Ranking variants of a minibinder against a DUF4440 domain-containing protein

The target is a DUF4440 domain-containing protein from Acetobacteraceae.

Target sequence: MENMINNVTYEIIELHRLLQAWFRGENEEPLSCLLAHFAPGYMMVGAAGRVITLEGFEKALPSLKGSRPGLIMEIFDVKICQTFDGGILAFYREVQTQGEARTERWSTVLFVENAAKTQLLWKHLQETFLS

Starting binder sequence: SRRERRLRTYDRLFPALEAELRRRGYTEAEIEIAEVYLHMLTADEDIPAQVERVIRALEKAIAIQKAQ

Predicted structure:
Amino acid sequence: MENMINNVTYEIIELHRLLQAWFRGENEEPLSCLLAHFAPGYMMVGAAGRVITLEGFEKALPSLKGSRPGLIMEIFDVKICQTFDGGILAFYREVQTQGEARTERWSTVLFVENAAKTQLLWKHLQETFLS
Amino acid sequence: SRRERRLRTYDRLFPALEAELRRRGYTEAEIEIAEVYLHMLTADEDIPAQVERVIRALEKAIAIQKAQ
Repeated sequence: MENMINNVTYEIIELHRLLQAWFRGENEEPLSCLLAHFAPGYMMVGAAGRVITLEGFEKALPSLKGSRPGLIMEIFDVKICQTFDGGILAFYREVQTQGEARTERWSTVLFVENAAKTQLLWKHLQETFLS
Repeated sequence: SRRERRLRTYDRLFPALEAELRRRGYTEAEIEIAEVYLHMLTADEDIPAQVERVIRALEKAIAIQKAQ
């Protein structure tokens, strides 16, 4: 239980560290490192209510590099909702700030393990604006 | 509330963007990429300005792909 919540929390924070760096144009890792966090068939429903596929996200990311200077992404209140063989359903809150702009969203994520069981991969994400 | 205003802005932005991209002859696949930009860029209540910002981002992505 404690190791599982720590591993989930670490993965959520780590992906957002990479995304923050990418959007700020401060990334040191290549795009492939960021994309390696996602399972085949990953998709999300963004907080604005539209579906984003992994293909769409991958194609958009190169031109999004540096597009949000000063972006800060913060993660709070991580909770495991359910565990099952090969996967985890989790819930967390994300606050984004950039200059005077601030958004807050609840996120529900389905993680699946990679074949080697060494990494949690993002399989599906649902986001809802809180504010 | 701020949440309600934000959602109303997106409700106006998505149709405006889709209509303009279809008018310009972009494919459905390209429109999907543009909608990713709406999720990732800071939303702006100036609908025409935000639509142009997204189209510029889409054109950059297409140019990168063609240079490959």

All structures here are computed, so every effect on binding is a prediction rather than a measurement.

1. With the starting design as the current lead, the first mutation is R6D, in the binder's first helix. R6 hydrogen bonds to the backbone of target R102 and S131 and rests against target F129. For the R6D variant, binding probably deteriorates sharply, and R6 stays. The variant has no reliable modeled position on the target, so its contacts are unknown. Aspartate is likely too short to cover F129, and it cannot donate hydrogen bonds as arginine does.

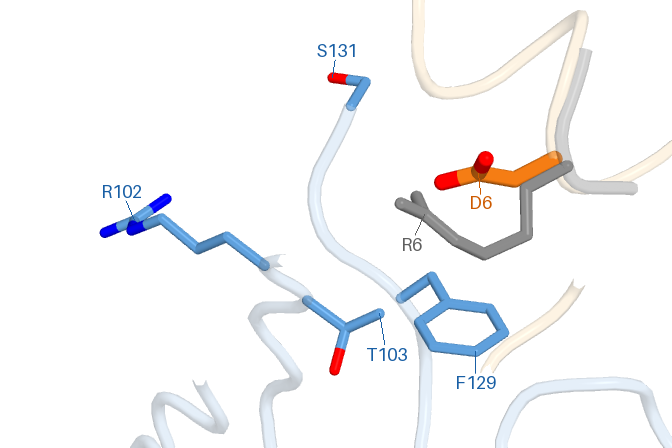
R6D near target R102, T103, F129 and S131, with the old side chain in gray, the new one in orange and target residues in blue. The close-ups each come from a single predicted structure, whose polar contacts are dashed; the description keeps to bonds found in a majority of the models.

2. Consider F14D, further along helix 1, where the phenylalanine lies against target A48 and R50. Relative to the current lead, predicted affinity is much lower, and the mutation is dropped. No trustworthy complex emerges. Although aspartate could in principle pair with R50, the result suggests that this spot needs a broad nonpolar face against the alanine and the arginine's long side chain.

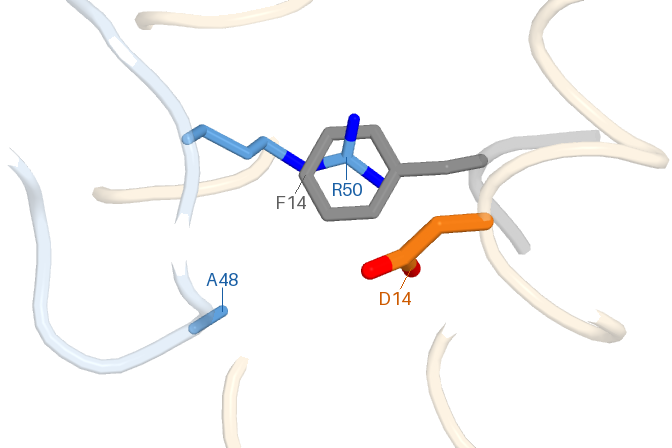
F14D beside target A48 and R50.

3. M40E changes a helix 2 methionine that nestles among target F23, F57 and L64, while its backbone hydrogen bonds to target R68. Modeling suggests that the binder loses affinity, so M40 stays. Where the variant would sit is uncertain. The likely cost is that of pulling a charged group out of water and into a hydrophobic patch.

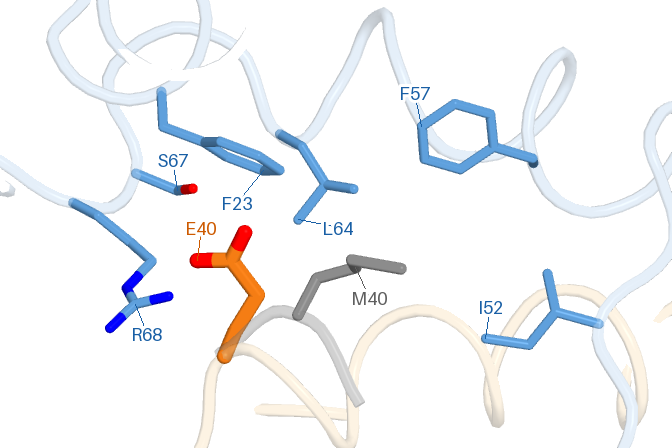
M40E overlaid on the earlier design's pose, with target F23, I52, F57, L64, S67 and R68.

4. Q65A shortens a helix 3 glutamine that only grazes target K59. When introduced into this binder, it is predicted to impair binding severely, and it is set aside. The modeled complex is too uncertain to inspect, and so faint an original contact does not explain so large a loss.

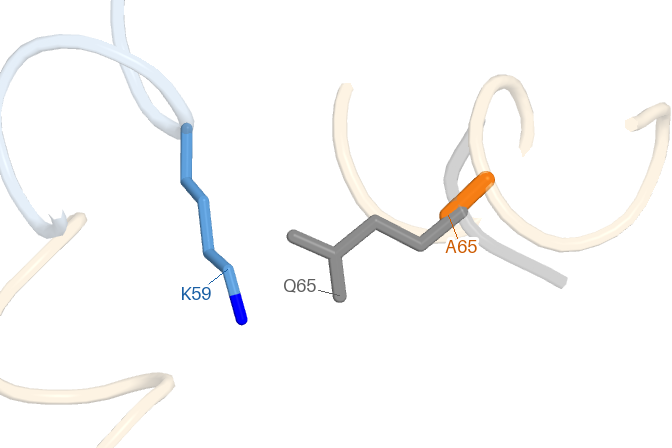
Q65A next to target K59.

5. Back in helix 1, E18S replaces a glutamate that forms a salt bridge with target R50. For this variant, binding probably weakens a great deal, so the current lead keeps E18. There is no dependable picture of the new interface, but serine is short and neutral, and losing the charge pair is a plausible cause.

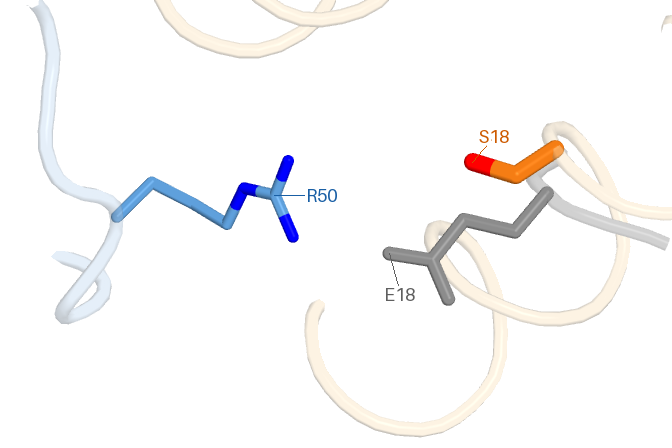
E18S and target R50.

6. Consider V36M, in the middle of helix 2, where valine fits against target I52, G56, F57 and A60. Computed affinity falls far below that of the current lead, and valine is retained. The variant cannot be placed on the target with any certainty. The helices probably approach too closely around the small G56 and A60 to leave room for a longer side chain.

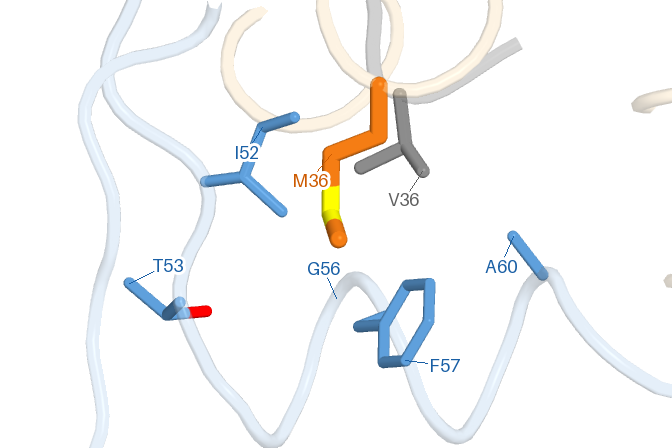
V36M overlaid on the earlier design's pose, with target I52, T53, G56, F57 and A60.

7. K60Q swaps out a helix 3 lysine that leans on target S63. Modeling suggests a large loss of affinity, and the current lead is unchanged. The binding arrangement is again unresolved. One tentative reading is that the contact uses lysine's hydrocarbon stem, which glutamine shortens and caps with a polar amide.

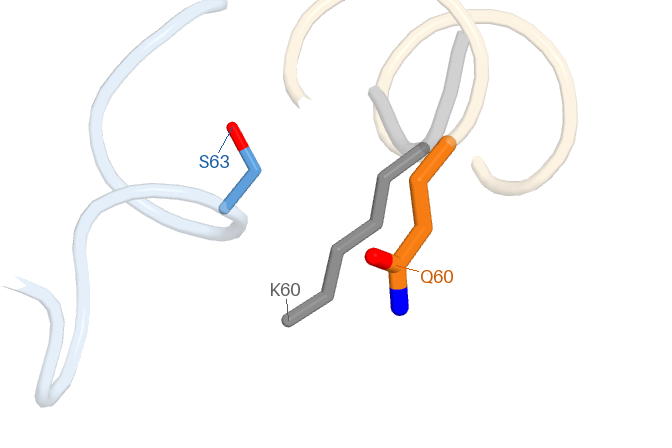
K60Q overlaid on the earlier design's pose, with target S63.

8. One helical turn along, I64V trims a methylene group from an isoleucine that touches target P62. In this binder, the mutation is expected to impair binding greatly, so it is not kept. No convincing bound structure results. A smaller contact with the proline might contribute, but it hardly accounts for the size of the effect.

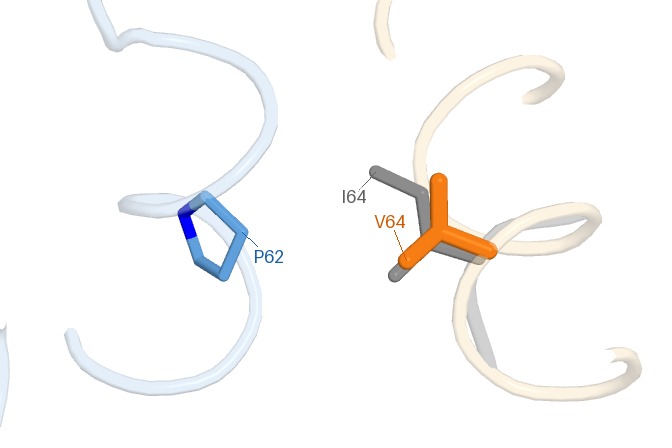
I64V overlaid on the earlier design's pose, with target P62.

9. Y37I replaces a helix 2 tyrosine that lies across target A60, S63 and L64 and hydrogen bonds to S63. For the Y37I variant, binding probably improves greatly, and it becomes the current lead. Isoleucine only brushes those same residues, while the backbone of binder A57 gains a hydrogen bond to target S63. Binder E32 loses its hydrogen bond to target T53, and binder V36 loses contact with target F57. The bulky ring may have been propping the partners apart, with the smaller side chain letting helix 3 settle against the target.

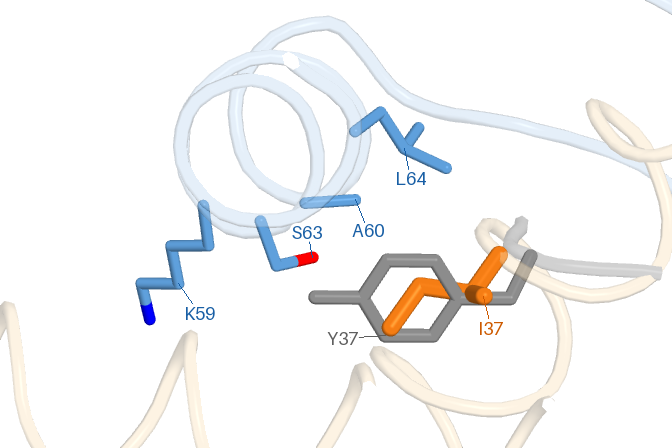
Y37I facing target K59, A60, S63 and L64.

10. Consider T42P, in the loop after helix 2, where threonine hydrogen bonds to target R68 and Q98. Relative to the current lead, predicted affinity rises, so the lead now carries both Y37I and T42P. Proline gives up those hydrogen bonds and rests against R68 instead. Its ring restricts the backbone, which may hold the loop in a shape suited to binding. Surface hydrogen bonds can also be cheap to lose, since water competes for them.

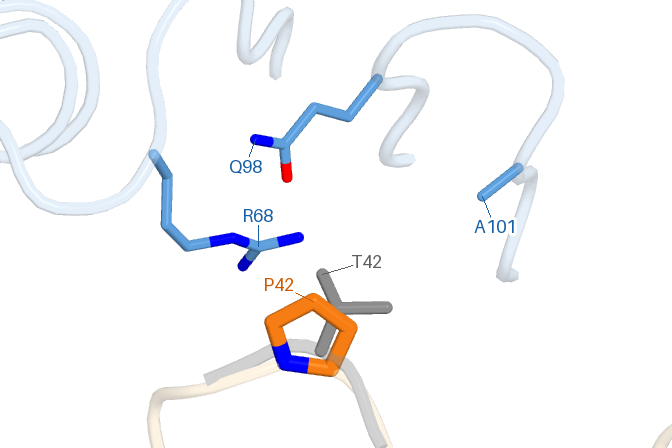
T42P near target R68, Q98 and A101.

11. A61Y puts a large ring in helix 3, where alanine makes only glancing contact with target K59 and S63. Modeling suggests that the binder loses affinity, and A61 stays. The tyrosine makes fuller contact with K59, but binder R3, in helix 1, loses touch with target S131. Accommodating the ring may shift the whole binder, trading a local contact for a poorer overall fit.

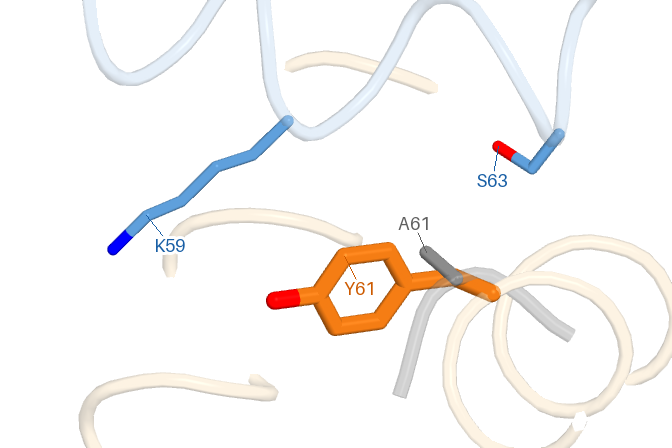
A61Y beside target K59 and S63.

12. A29E adds a negative charge near the start of helix 2, where alanine has no consistent contact with the target. When introduced into this binder, it has essentially no predicted effect on binding and is not carried forward. The glutamate does form a salt bridge with target K59. At an exposed edge, that attraction is probably offset by the cost of shedding water and immobilizing flexible side chains.

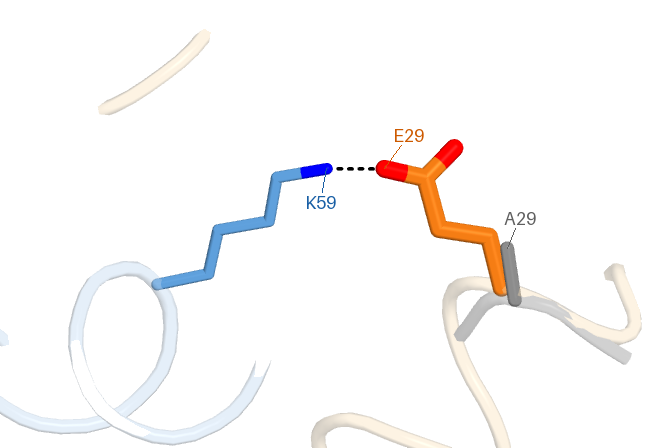
A29E and target K59.

13. M40Y places an aromatic ring where the binder's methionine meets target F23, F57 and L64. For this variant, binding probably stays about the same, and the current lead keeps M40. Tyrosine preserves those contacts, reaches target I52 and makes a backbone hydrogen bond to target R68, while binder E32 regains its bond to target T53. In exchange, binder H39 loses contact with target A48 and R50, and binder A57 loses its bond to target S63. The gains and losses seem to cancel. Together with round 3, this suggests that the patch accepts different large, mostly nonpolar side chains more readily than a negative charge.

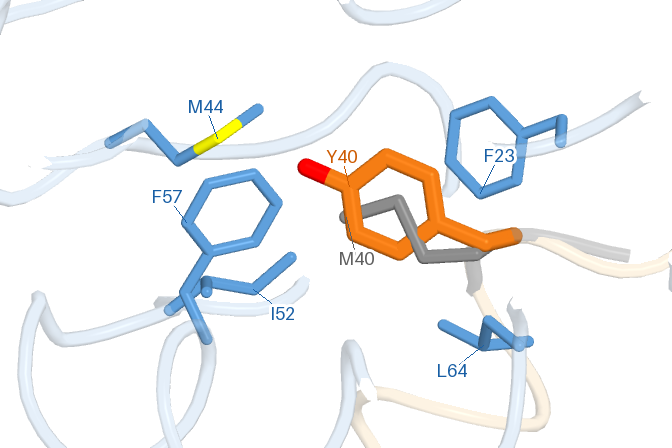
M40Y among target F23, M44, I52, F57 and L64.

14. Consider K60L, at the helix 3 lysine that rests on target S63. Relative to the current lead, computed affinity is roughly unchanged, so lysine remains. Leucine makes the same contact, which fits the idea that hydrocarbon surface matters more here than positive charge. The comparison with glutamine in round 7 is imperfect, however, because that mutation is made in the starting design.

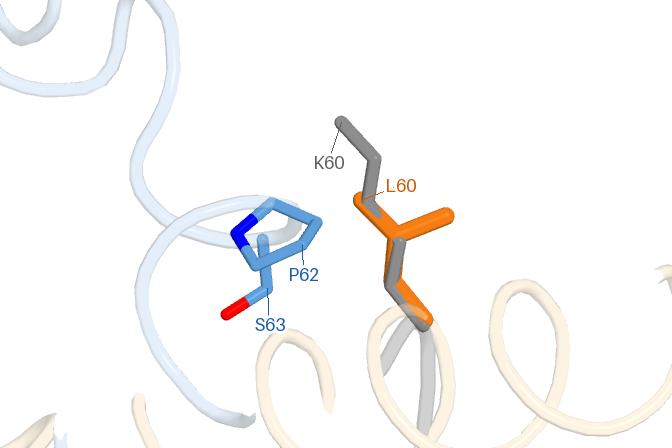
K60L beside target P62 and S63.

15. I33F enlarges a helix 2 isoleucine that sits against target K59 and A60. Modeling suggests a steep drop in affinity, and the mutation is discarded. Phenylalanine touches the same residues, but contacts shift elsewhere. Binder M40 gains target A60 and binder I64 gains target S63, while binder R3, L7 and V36 lose target S131, F129 and G56, respectively. The ring may act as a wedge, tilting the binder and loosening helix 1 from the target's terminal strand.

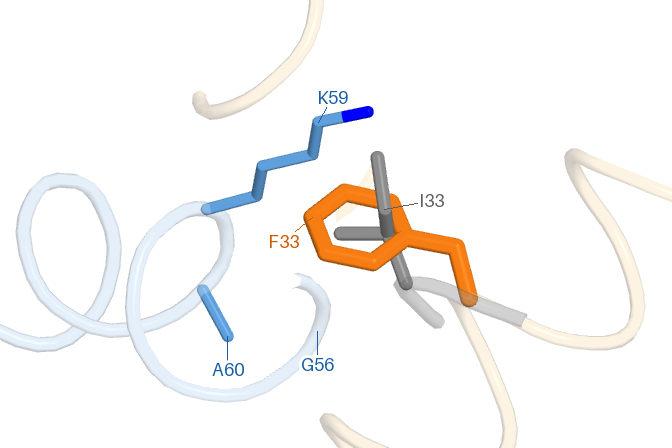
I33F near target G56, K59 and A60.

16. L41F changes a loop leucine, just past helix 2, that contacts target L64. In this binder, the mutation is predicted to impair binding, so L41 stays. Phenylalanine still meets L64, and binder I37 now does too, but binder R3 loses target S131. These modest changes do not clearly explain the result, though extra bulk may again be nudging the binder out of place.

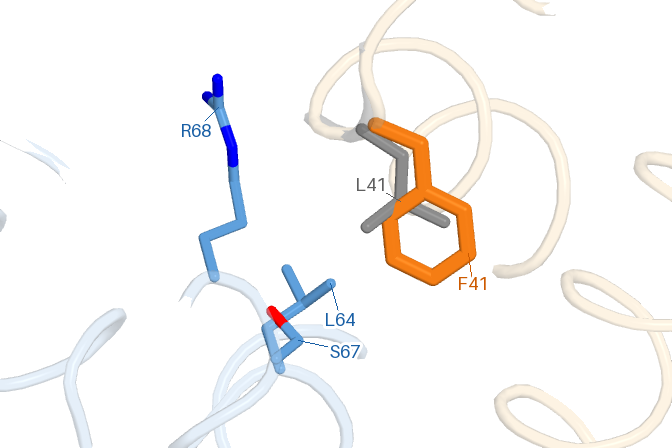
L41F near target L64, S67 and R68.

17. I33R puts a long, charged side chain in place of the binder isoleucine that lies on target K59 and A60. For the I33R variant, binding probably deteriorates, and the current lead stands. Arginine keeps the contact with K59 but not with A60. Binder I37 gains target S63, while binder R3 and I64 lose target S131 and P62, respectively. A positive charge beside K59 may be unfavorable, and together with round 15 the result suggests a preference for a compact hydrophobic residue.

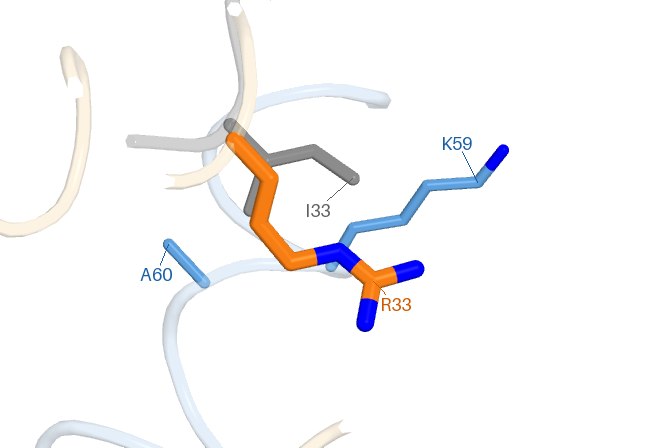
I33R beside target K59 and A60.

18. Consider I64V again, now alongside Y37I and T42P, with the binder's isoleucine still touching target P62. Relative to the current lead, predicted affinity is about the same, and I64 is retained. Valine keeps the P62 contact, although binder A57 loses its backbone hydrogen bond to target S63. The contrast with round 8 suggests that the starting design is marginal enough for small changes to upset its modeled fit, whereas the current lead can absorb this one.

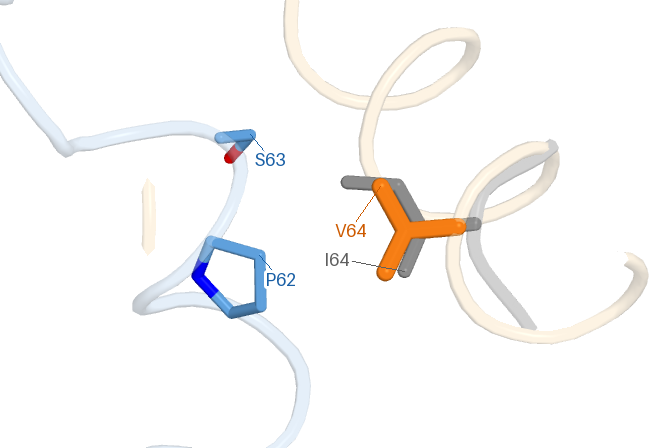
I64V beside target P62 and S63.

The best design overall carries Y37I and T42P. It is predicted to bind far better than the starting design, and its interface is modeled with confidence.

Final binder sequence: SRRERRLRTYDRLFPALEAELRRRGYTEAEIEIAEVILHMLPADEDIPAQVERVIRALEKAIAIQKAQ

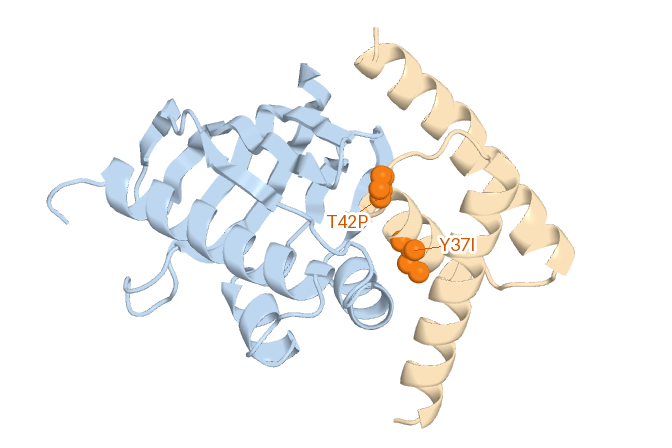
The whole final complex, with the target in pale blue, the binder in pale orange and the side chains changed by Y37I and T42P as orange spheres.

So what does this target want from a binder? The predictions favor a closely fitted hydrophobic face on helix 2, set against the target surface formed by F23, I52 and the helical stretch from G56 to L64. Binder positions 33, 36 and 37 do best with compact, branched side chains: isoleucine, valine and isoleucine among those tried. Position 40 has room for methionine or tyrosine. In the following loop, leucine is favored over phenylalanine at 41, and proline over threonine at 42.

On the target's strands and adjoining loop, the predictions favor keeping arginine at binder position 6, against target F129 and S131, and phenylalanine at 14, against target A48 and R50. Binder R3, L7, Y10 and H39 also line this region, and binder E35 forms a salt bridge with target R50, though none of these is varied. Glutamate at binder position 18 matters in the starting design, even though its salt bridge is not among the final contacts.

Helix 3 adds contacts from binder A57, K60, I64 and Q65 to target K59, P62 and S63. The best design tolerates leucine at 60 or valine at 64, but the starting design is very sensitive to the changes tried at 60, 64 and 65, so that tolerance may not transfer between designs.

The predictions argue against acidic residues at binder positions 6, 14 and 40, arginine at 33, and extra bulk at 33, 36, 37, 41 and 61. They favor side chains that let the whole binder sit well over those that merely add a local contact.